A Minibinder Against Lumazine Synthase

The surface covered by this binder is part helix and part loop, with aromatic and aliphatic side chains lying among polar groups and exposed backbone. It belongs to 6,7-dimethyl-8-ribityllumazine synthase from Bacteroidota, an enzyme of riboflavin biosynthesis. Every structure and binding effect described here comes from computation, not measurement.

Target sequence: MAGKLPSARNKSISISLSSKEKIGIVVSDWNDEITSSLVSAARKVLELSNLQKNLIIVHVPGAFELPFAASLLCKKKNIKGVICLGCVIKGQTKHDDYINNTIANAFSQLAIDYSKPVIFGVLTTNNIKQARERSGGKLGNKGEETAIALLKMLQIQELISNI

Starting binder, 74 residues: DDDDRRRRNGRLSVPEFIFRAMIAFFQELLASGRRLSQDEYRRGFRDYFRRAARENGYRFTEEEIDDIAYFVSQ

Predicted complex (target, then binder):
């Protein structure tokens, strides 16, 4: 059963961070048409929550380096959560299932190990057209979704801390 | 799935082996200070992974190695 947020109707729920507290965005460099759009959308969400000065953006080569950088960020006490943004175009590959679960498991383990939100925002699509549809096209923007998820998890964490 | 069936006692599953190889390769690049294009990264990882797989008793076809290298360079 999914948990309930205190208020989901009309008001965004604000998160207040001190000037020293940061949110990490790790973004892959390759497929940058897509990943740049993901970052832009995530930043807009966080800026609407007045967190623009609390962001640290880290670049890695590809999507498979995201867990490594996320791990390094999670070790720092001032990092309150991490958003990982990437794009994997499968193309004609036939042996990608070896790898897809490994990335997802790594992100889940990081959140557990550090008790911090680590939000997985990696598009895996057959082709670039599908990735465009989910990075600002007709199917929305995965970057926006991940930033919203991060904010909700930070709020949940704050609520639990006050029990 | 096929990756779970290849797991043996005392040896990493295929997905775990691939992930460890990705991290090791990336860590070597960081230490070297080299910056690789996407294609250079794919070719370098392919050669590295083929060797690492052989040295650790994992068998992959060349098509599988090519697919893995392509996928991890995304």

The binder's second helix lies across target Phe64, Phe68 and Tyr98. Its third helix meets target Trp30 and Glu65, while its fourth helix and C-terminus follow the target from Val88 to Ile99. Each variant is made from, and compared with, the best design so far, initially the starting binder. All mutations are in the binder.

1. Tyr41→Phe removes a hydroxyl that hydrogen-bonds to target Glu65, from a ring resting on target Trp30. Asp67→Leu replaces a carboxylate that lies against target Thr93 and bonds to His95 and the Lys94–His95 backbone. What happens to predicted binding is that it falls steeply. The binder can no longer be placed reliably, so its new contacts are unknown. Both mutations remove hydrogen-bonding groups, and either loss could be responsible.

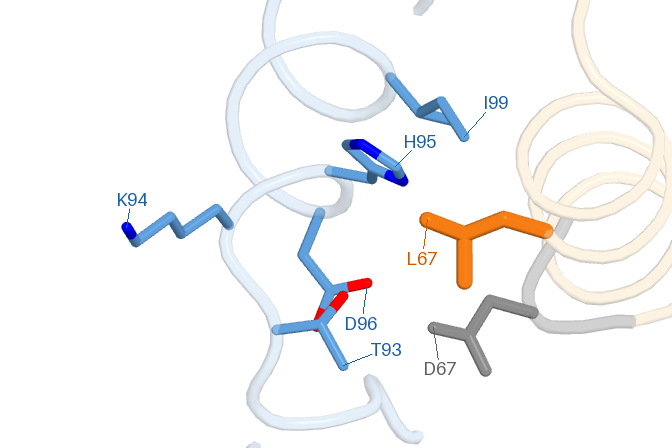
Asp67→Leu beside target Thr93, Lys94 and His95, with the old side chain gray, the new one orange and target residues blue. Throughout, dashed lines are the polar contacts of just the one model drawn; only those that persist from model to model count as bonds in the text.

2. Pro15→Leu and Met22→Arg alter the second helix, where the proline touches target Tyr98 and the methionine touches target Phe64. Once they are introduced, the design becomes a weaker binder in the prediction. No dependable bound structure emerges. A charge beside a phenyl ring may be costly to bury, though the change at the proline could also contribute.

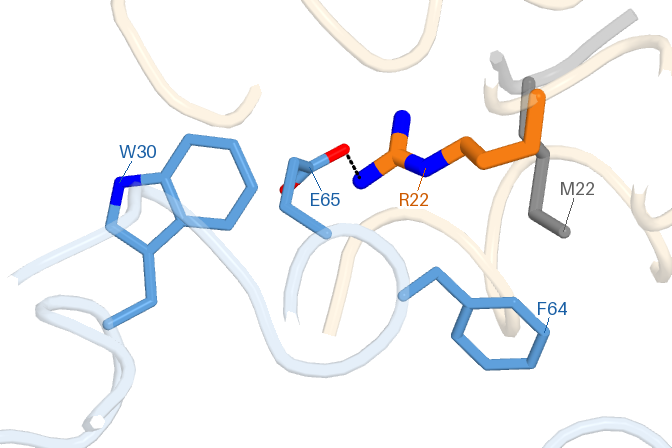
Met22→Arg with target Trp30, Phe64 and Glu65.

3. Phe26→Arg replaces a ring lying on target Pro61, Glu65 and Phe68. Gln74→Glu changes the terminal residue, which touches target Val88 and hydrogen-bonds to Asn31 and the Ile89 backbone. This pair greatly weakens predicted affinity, and the binding geometry becomes uncertain. Both mutations bring charge to sites held by neutral residues, plausibly sacrificing aromatic packing at one and an amide donor at the other.

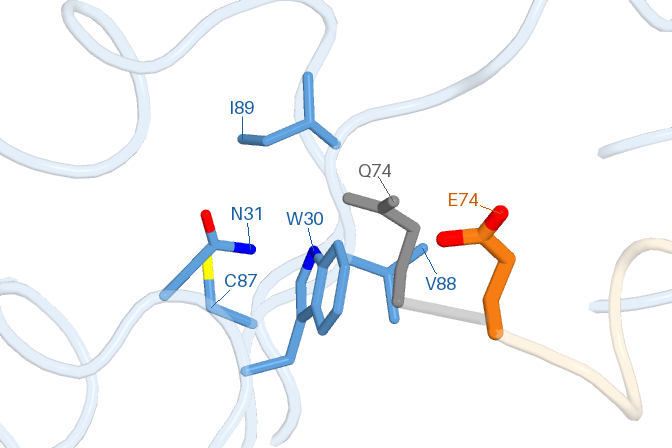
Gln74→Glu with target Asn31, Val88 and Ile89.

4. Gln38→Arg changes a third-helix residue resting on target Trp30, and Val72→Ala trims a fourth-helix residue that grazes target Phe64 and Glu65. Following these mutations, predicted binding is greatly enhanced. Arg38 keeps the Trp30 contact and adds a hydrogen bond to target Asn31, while Ala72 only brushes Trp30. Elsewhere, binder Phe19 reaches target Phe64, and binder Tyr41 loses its bond to target Glu65. Arginine can lie against an indole while donating a hydrogen bond, which may explain the gain, although the smaller alanine may also ease the fit. Both mutations are carried forward.

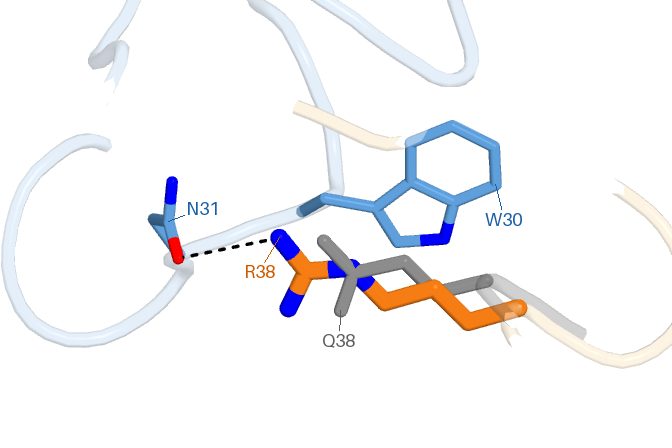
Gln38→Arg with target Trp30 and Asn31.

5. Tyr41→Phe is now paired with Glu63→Ala. In the best design so far, the tyrosine touches target Trp30 and Pro61, and the fourth-helix glutamate forms a salt bridge with target Lys94 and leans on His95. Predicted binding goes down sharply. Phe41 retains only Trp30, and Ala63 hardly reaches His95. Binder Pro15 shifts from target Tyr98 to Asn101 and Thr102, and binder Gln74 loses a backbone bond to target Ala63. These distant changes suggest that the binder sits differently, but neither mutation can be singled out.

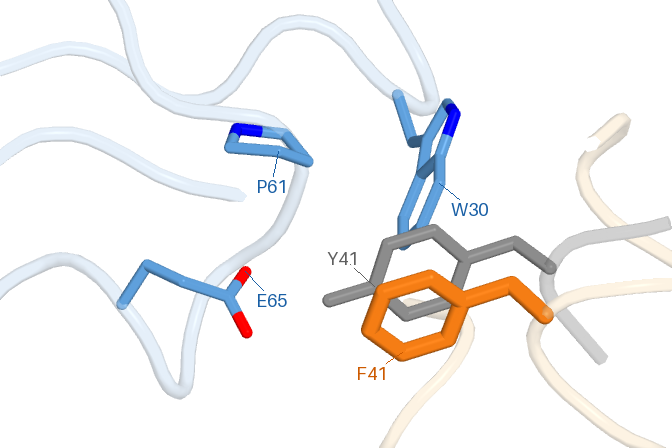
Tyr41→Phe with target Trp30, Pro61 and Glu65.

6. Gln27→Leu changes a second-helix neighbor of target Phe68. Tyr70→His replaces a fourth-helix ring that lies on target Ile89 and Thr93 and bonds to the Ile89 backbone. With both introduced, the design is expected to be a much weaker binder. Leu27 still meets Phe68, and His70 keeps the hydrogen bond but loses the packing. The salt bridge from binder Glu63 to target Lys94 also disappears. The smaller ring may cover this loop too poorly for the hydrogen bond to compensate.

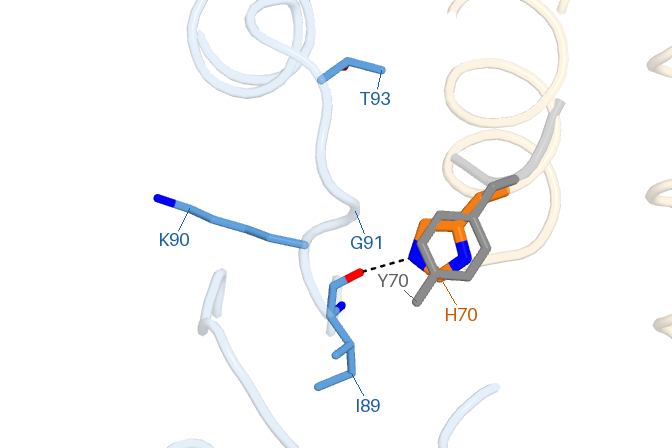
Tyr70→His with target Ile89, Lys90, Gly91 and Thr93.

7. Met22→Ala shortens the side chain on target Phe64, and Tyr41→Arg replaces the ring on target Trp30 and Pro61. The combination weakens computed affinity considerably. Ala22 scarcely reaches Phe64. Arg41 stays on Pro61 and forms a salt bridge with target Glu65, but leaves Trp30. The new ion pair apparently cannot repay the packing lost against the target's aromatic rings.

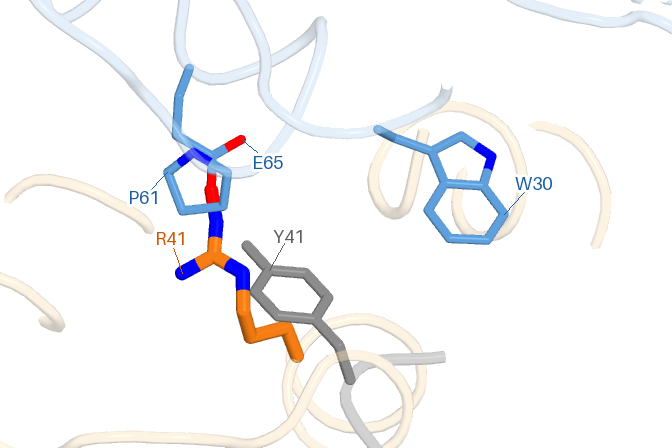
Tyr41→Arg with target Trp30, Pro61 and Glu65.

8. Ile23→Thr alters a second-helix contact with target Phe68, and Glu63→Asp shortens the acid that pairs with target Lys94 and touches His95. Following these mutations, modelled binding is enhanced. Both new side chains only skim their former partners, and binder Phe19 loses target Phe64, so the contacts do not explain the gain. They do suggest that neither the salt bridge nor the isoleucine's packing is essential. Both mutations join Arg38 and Ala72 in the best design so far.

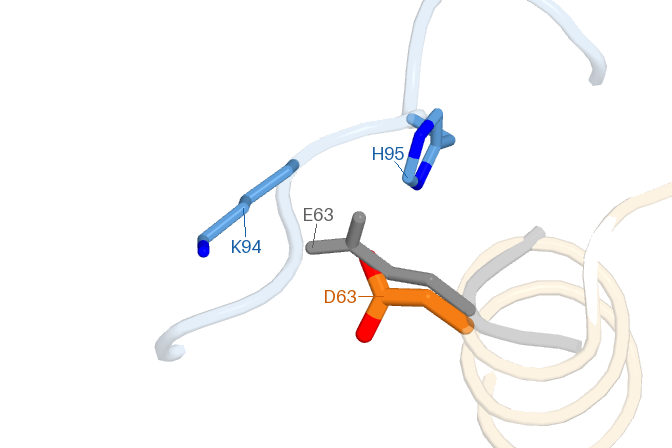
Glu63→Asp with target Lys94 and His95.

9. Pro15→Tyr and Phe60→Ala change two residues that touch target Tyr98, one from the second helix and one from a loop. What happens to predicted binding is a large drop. Tyr15 keeps Tyr98, reaches target Asn101 and Thr102, and hydrogen-bonds to Asn101. Ala60 makes no lasting contact, and binder Leu30 leaves target Phe68 as binder Thr23 settles onto it. Losing the phenyl ring beside Tyr98 may outweigh the added contacts, or the bulk at position 15 may displace the helix.

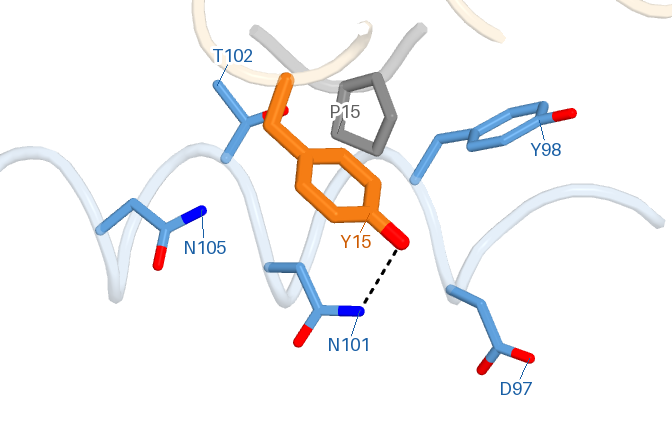
Pro15→Tyr with target Tyr98, Asn101 and Thr102.

10. Tyr70→Arg replaces the ring that bonds to the target Ile89 backbone and covers Ile89, Lys90 and Thr93. Phe71→Trp enlarges its neighbor, nestled among target Val88, Lys90, Thr93, His95, Asp96 and Ile99. Once these are introduced, the design becomes a far weaker predicted binder. Arg70 has no persistent partner. Trp71 hydrogen-bonds to Asp96 and reaches target Phe64 and Asn100, but gives up Lys90, Thr93 and His95. Binder Glu64 and Asp67 lose their bonds to target Tyr98 and Lys94, respectively. A loosened hold on the target loop is the likely cost.

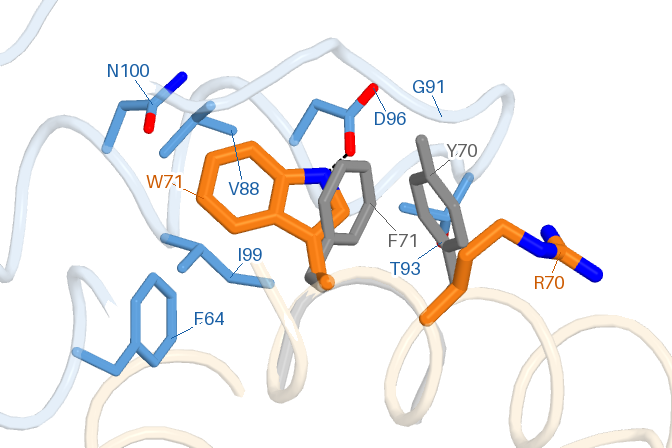
Phe71→Trp and Tyr70→Arg with target Phe64, Val88, Thr93, Asp96 and Ile99.

11. Phe19→Leu changes a second-helix ring spanning target Pro67, Thr102 and Ala106. Arg38→His replaces the residue that lies on target Trp30 and bonds to Asn31. Together they severely weaken predicted affinity. Leu19 retains only Thr102, and His38 keeps Trp30 without the hydrogen bond. Binder Leu30 also parts from target Phe68. Each replacement seems too short for its site, though their shares of the loss are unknown.

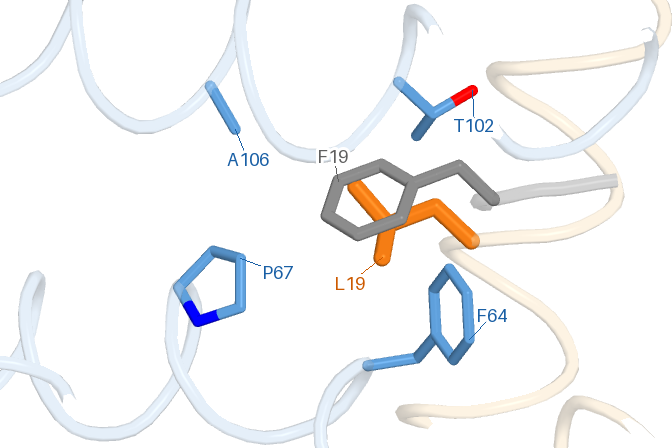
Phe19→Leu with target Phe64, Pro67, Thr102 and Ala106.

12. Phe19→Tyr adds a hydroxyl to the ring on target Pro67, Thr102 and Ala106, while Leu30→Thr shortens a side chain on target Phe68. Following these mutations, computed binding is greatly reduced. Tyr19 preserves the ring's contacts and bonds to the Phe68 backbone, but Thr30 falls out of regular contact. Binder Pro15 and Ile68 also leave target Tyr98. The leucine's hydrophobic contact may be missed, or making room for the hydroxyl may shift the binder.

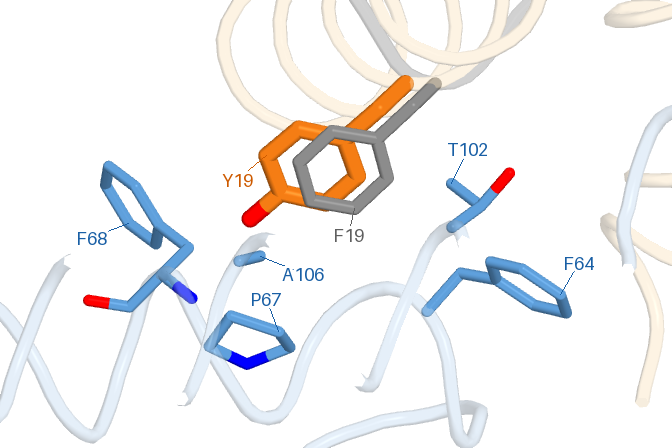
Phe19→Tyr with target Pro67, Phe68, Thr102 and Ala106.

13. Phe71→Ile removes the ring lodged between target Val88, Ile99 and the intervening loop, and Ala72→Gln lengthens a residue just within reach of target Trp30. Predicted binding goes down by a wide margin. Ile71 gains target Phe64 but loses Val88, Lys90 and His95, while Gln72 hydrogen-bonds to target Glu65. Target Tyr98 loses its packing with binder Ile18 and Phe60 and its bond to binder Glu64. A branched side chain probably fits this pocket less well than a phenyl ring, and the glutamine may add crowding.

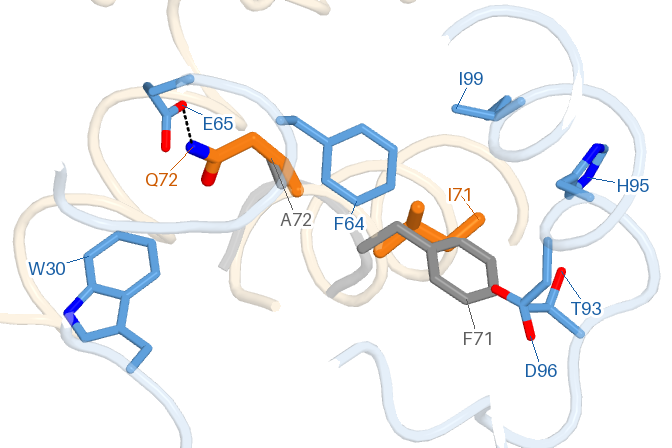
Phe71→Ile and Ala72→Gln with target Phe64, Glu65, Thr93, Asp96 and Ile99.

14. Tyr41→Glu and Tyr70→Asp exchange two rings for acids. In the best design so far, Tyr41 touches target Trp30 and Pro61 and again bonds to Glu65, while Tyr70 lies along target Ile89, Lys90 and Thr93. With these mutations in place, the design is predicted to bind far more weakly. No trustworthy bound arrangement is found. Lost aromatic packing is a likely cause, perhaps compounded by repulsion between binder Glu41 and target Glu65.

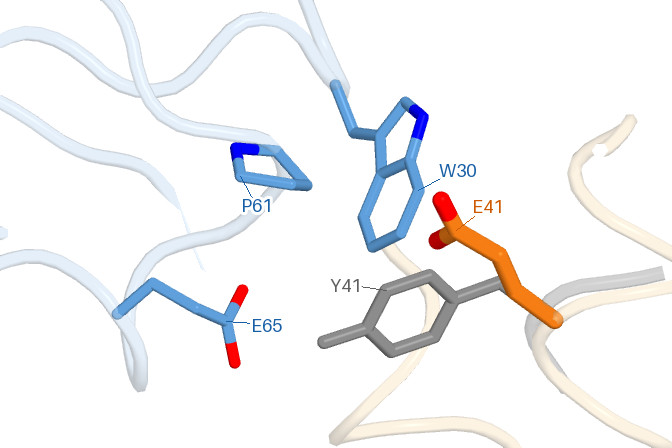
Tyr41→Glu, laid onto the earlier design's pose, with target Trp30, Pro61 and Glu65.

15. Glu64→Gln neutralizes a fourth-helix residue that touches target His95 and hydrogen-bonds to Tyr98. Gln74→Ser shortens the terminal residue, which rests on target Val88 and bonds to target Asn31 and the backbone of Ala63 and Ile89. The pair substantially weakens expected affinity. Gln64 preserves the glutamate's contacts, whereas Ser74 keeps only Ala63 and Val88. Binder Ile68 also leaves target Tyr98. Serine's inability to reach Asn31 and Ile89 is the most visible explanation, although the lost charge could matter too.

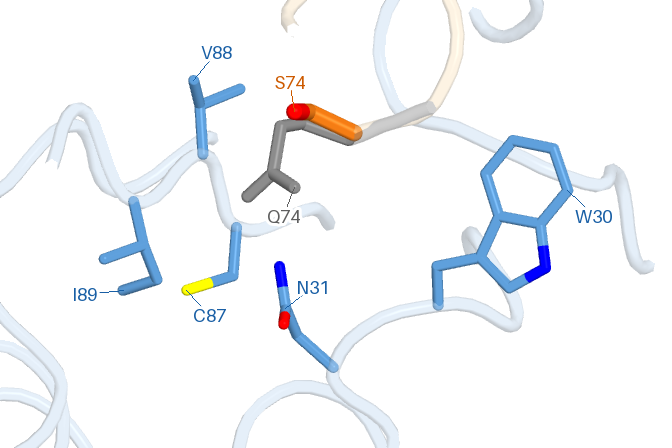
Gln74→Ser with target Asn31, Val88 and Ile89.

16. Tyr41→Leu replaces the ring that meets target Trp30, Pro61 and Glu65, and Ile68→Asn makes a fourth-helix contact with target Tyr98 polar. Following these mutations, predicted binding is much reduced. The binder's position is too uncertain to assign contacts. Leucine lacks tyrosine's flat face and hydroxyl, and asparagine offers little hydrophobic surface, so separate parts of the interface may weaken together.

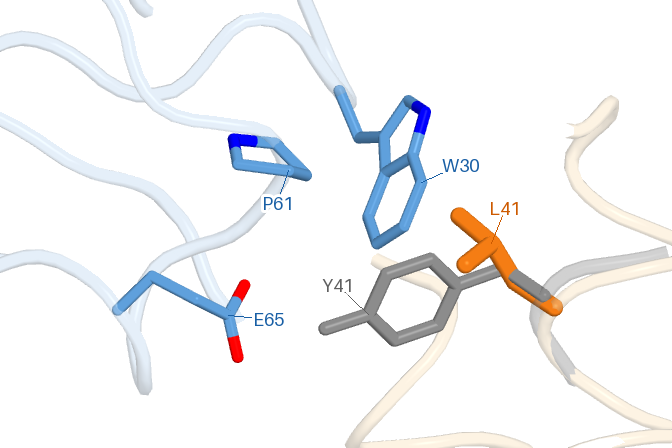
Tyr41→Leu, laid onto the earlier design's pose, with target Trp30, Pro61 and Glu65.

The best design overall is variant 8, carrying Ile23→Thr, Gln38→Arg, Glu63→Asp and Val72→Ala. It is predicted to bind far better than the starting binder, and its interface is modelled with confidence.

Final sequence: DDDDRRRRNGRLSVPEFIFRAMTAFFQELLASGRRLSRDEYRRGFRDYFRRAARENGYRFTEDEIDDIAYFASQ

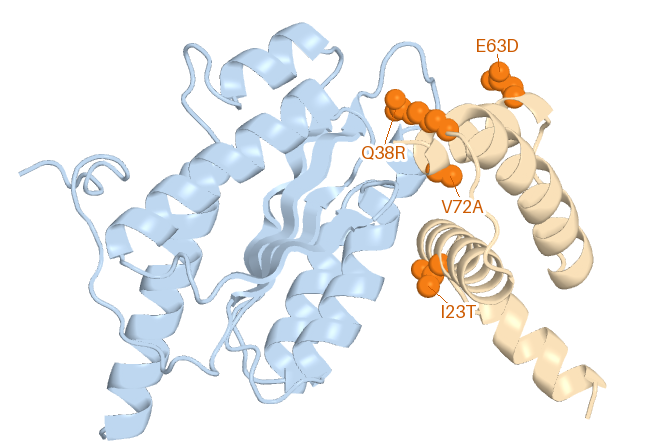
The whole final complex, with the target pale blue, the binder pale orange and side chains that differ from the start as orange spheres.

Because the mutations come in pairs, preferences at single positions remain inferences. Around target Trp30 and Asn31, the predictions favor arginine at binder position 38, tyrosine at 41 and glutamine at 74, with a small alanine at 72. Along the target stretch from Val88 to Asp96, they favor binder Asp67 for hydrogen bonding, Tyr70 for both packing and a backbone bond, and Phe71 in the pocket. On the target's helices they favor mostly hydrophobic cover: binder Phe19, Met22, Phe26 and Leu30 around target Phe64, Pro67 and Phe68, and binder Pro15, Phe60 and Ile68 around target Tyr98, to which binder Glu64 adds a hydrogen bond. Binder positions 23 and 63 do well with short polar residues that make little contact.

The predictions disfavor placing charges at the hydrophobic contacts, resizing or removing the binder's aromatic rings, and shortening the side chains that reach target Asn31. In these models, a new hydrogen bond or salt bridge does not rescue a variant that gives up established packing.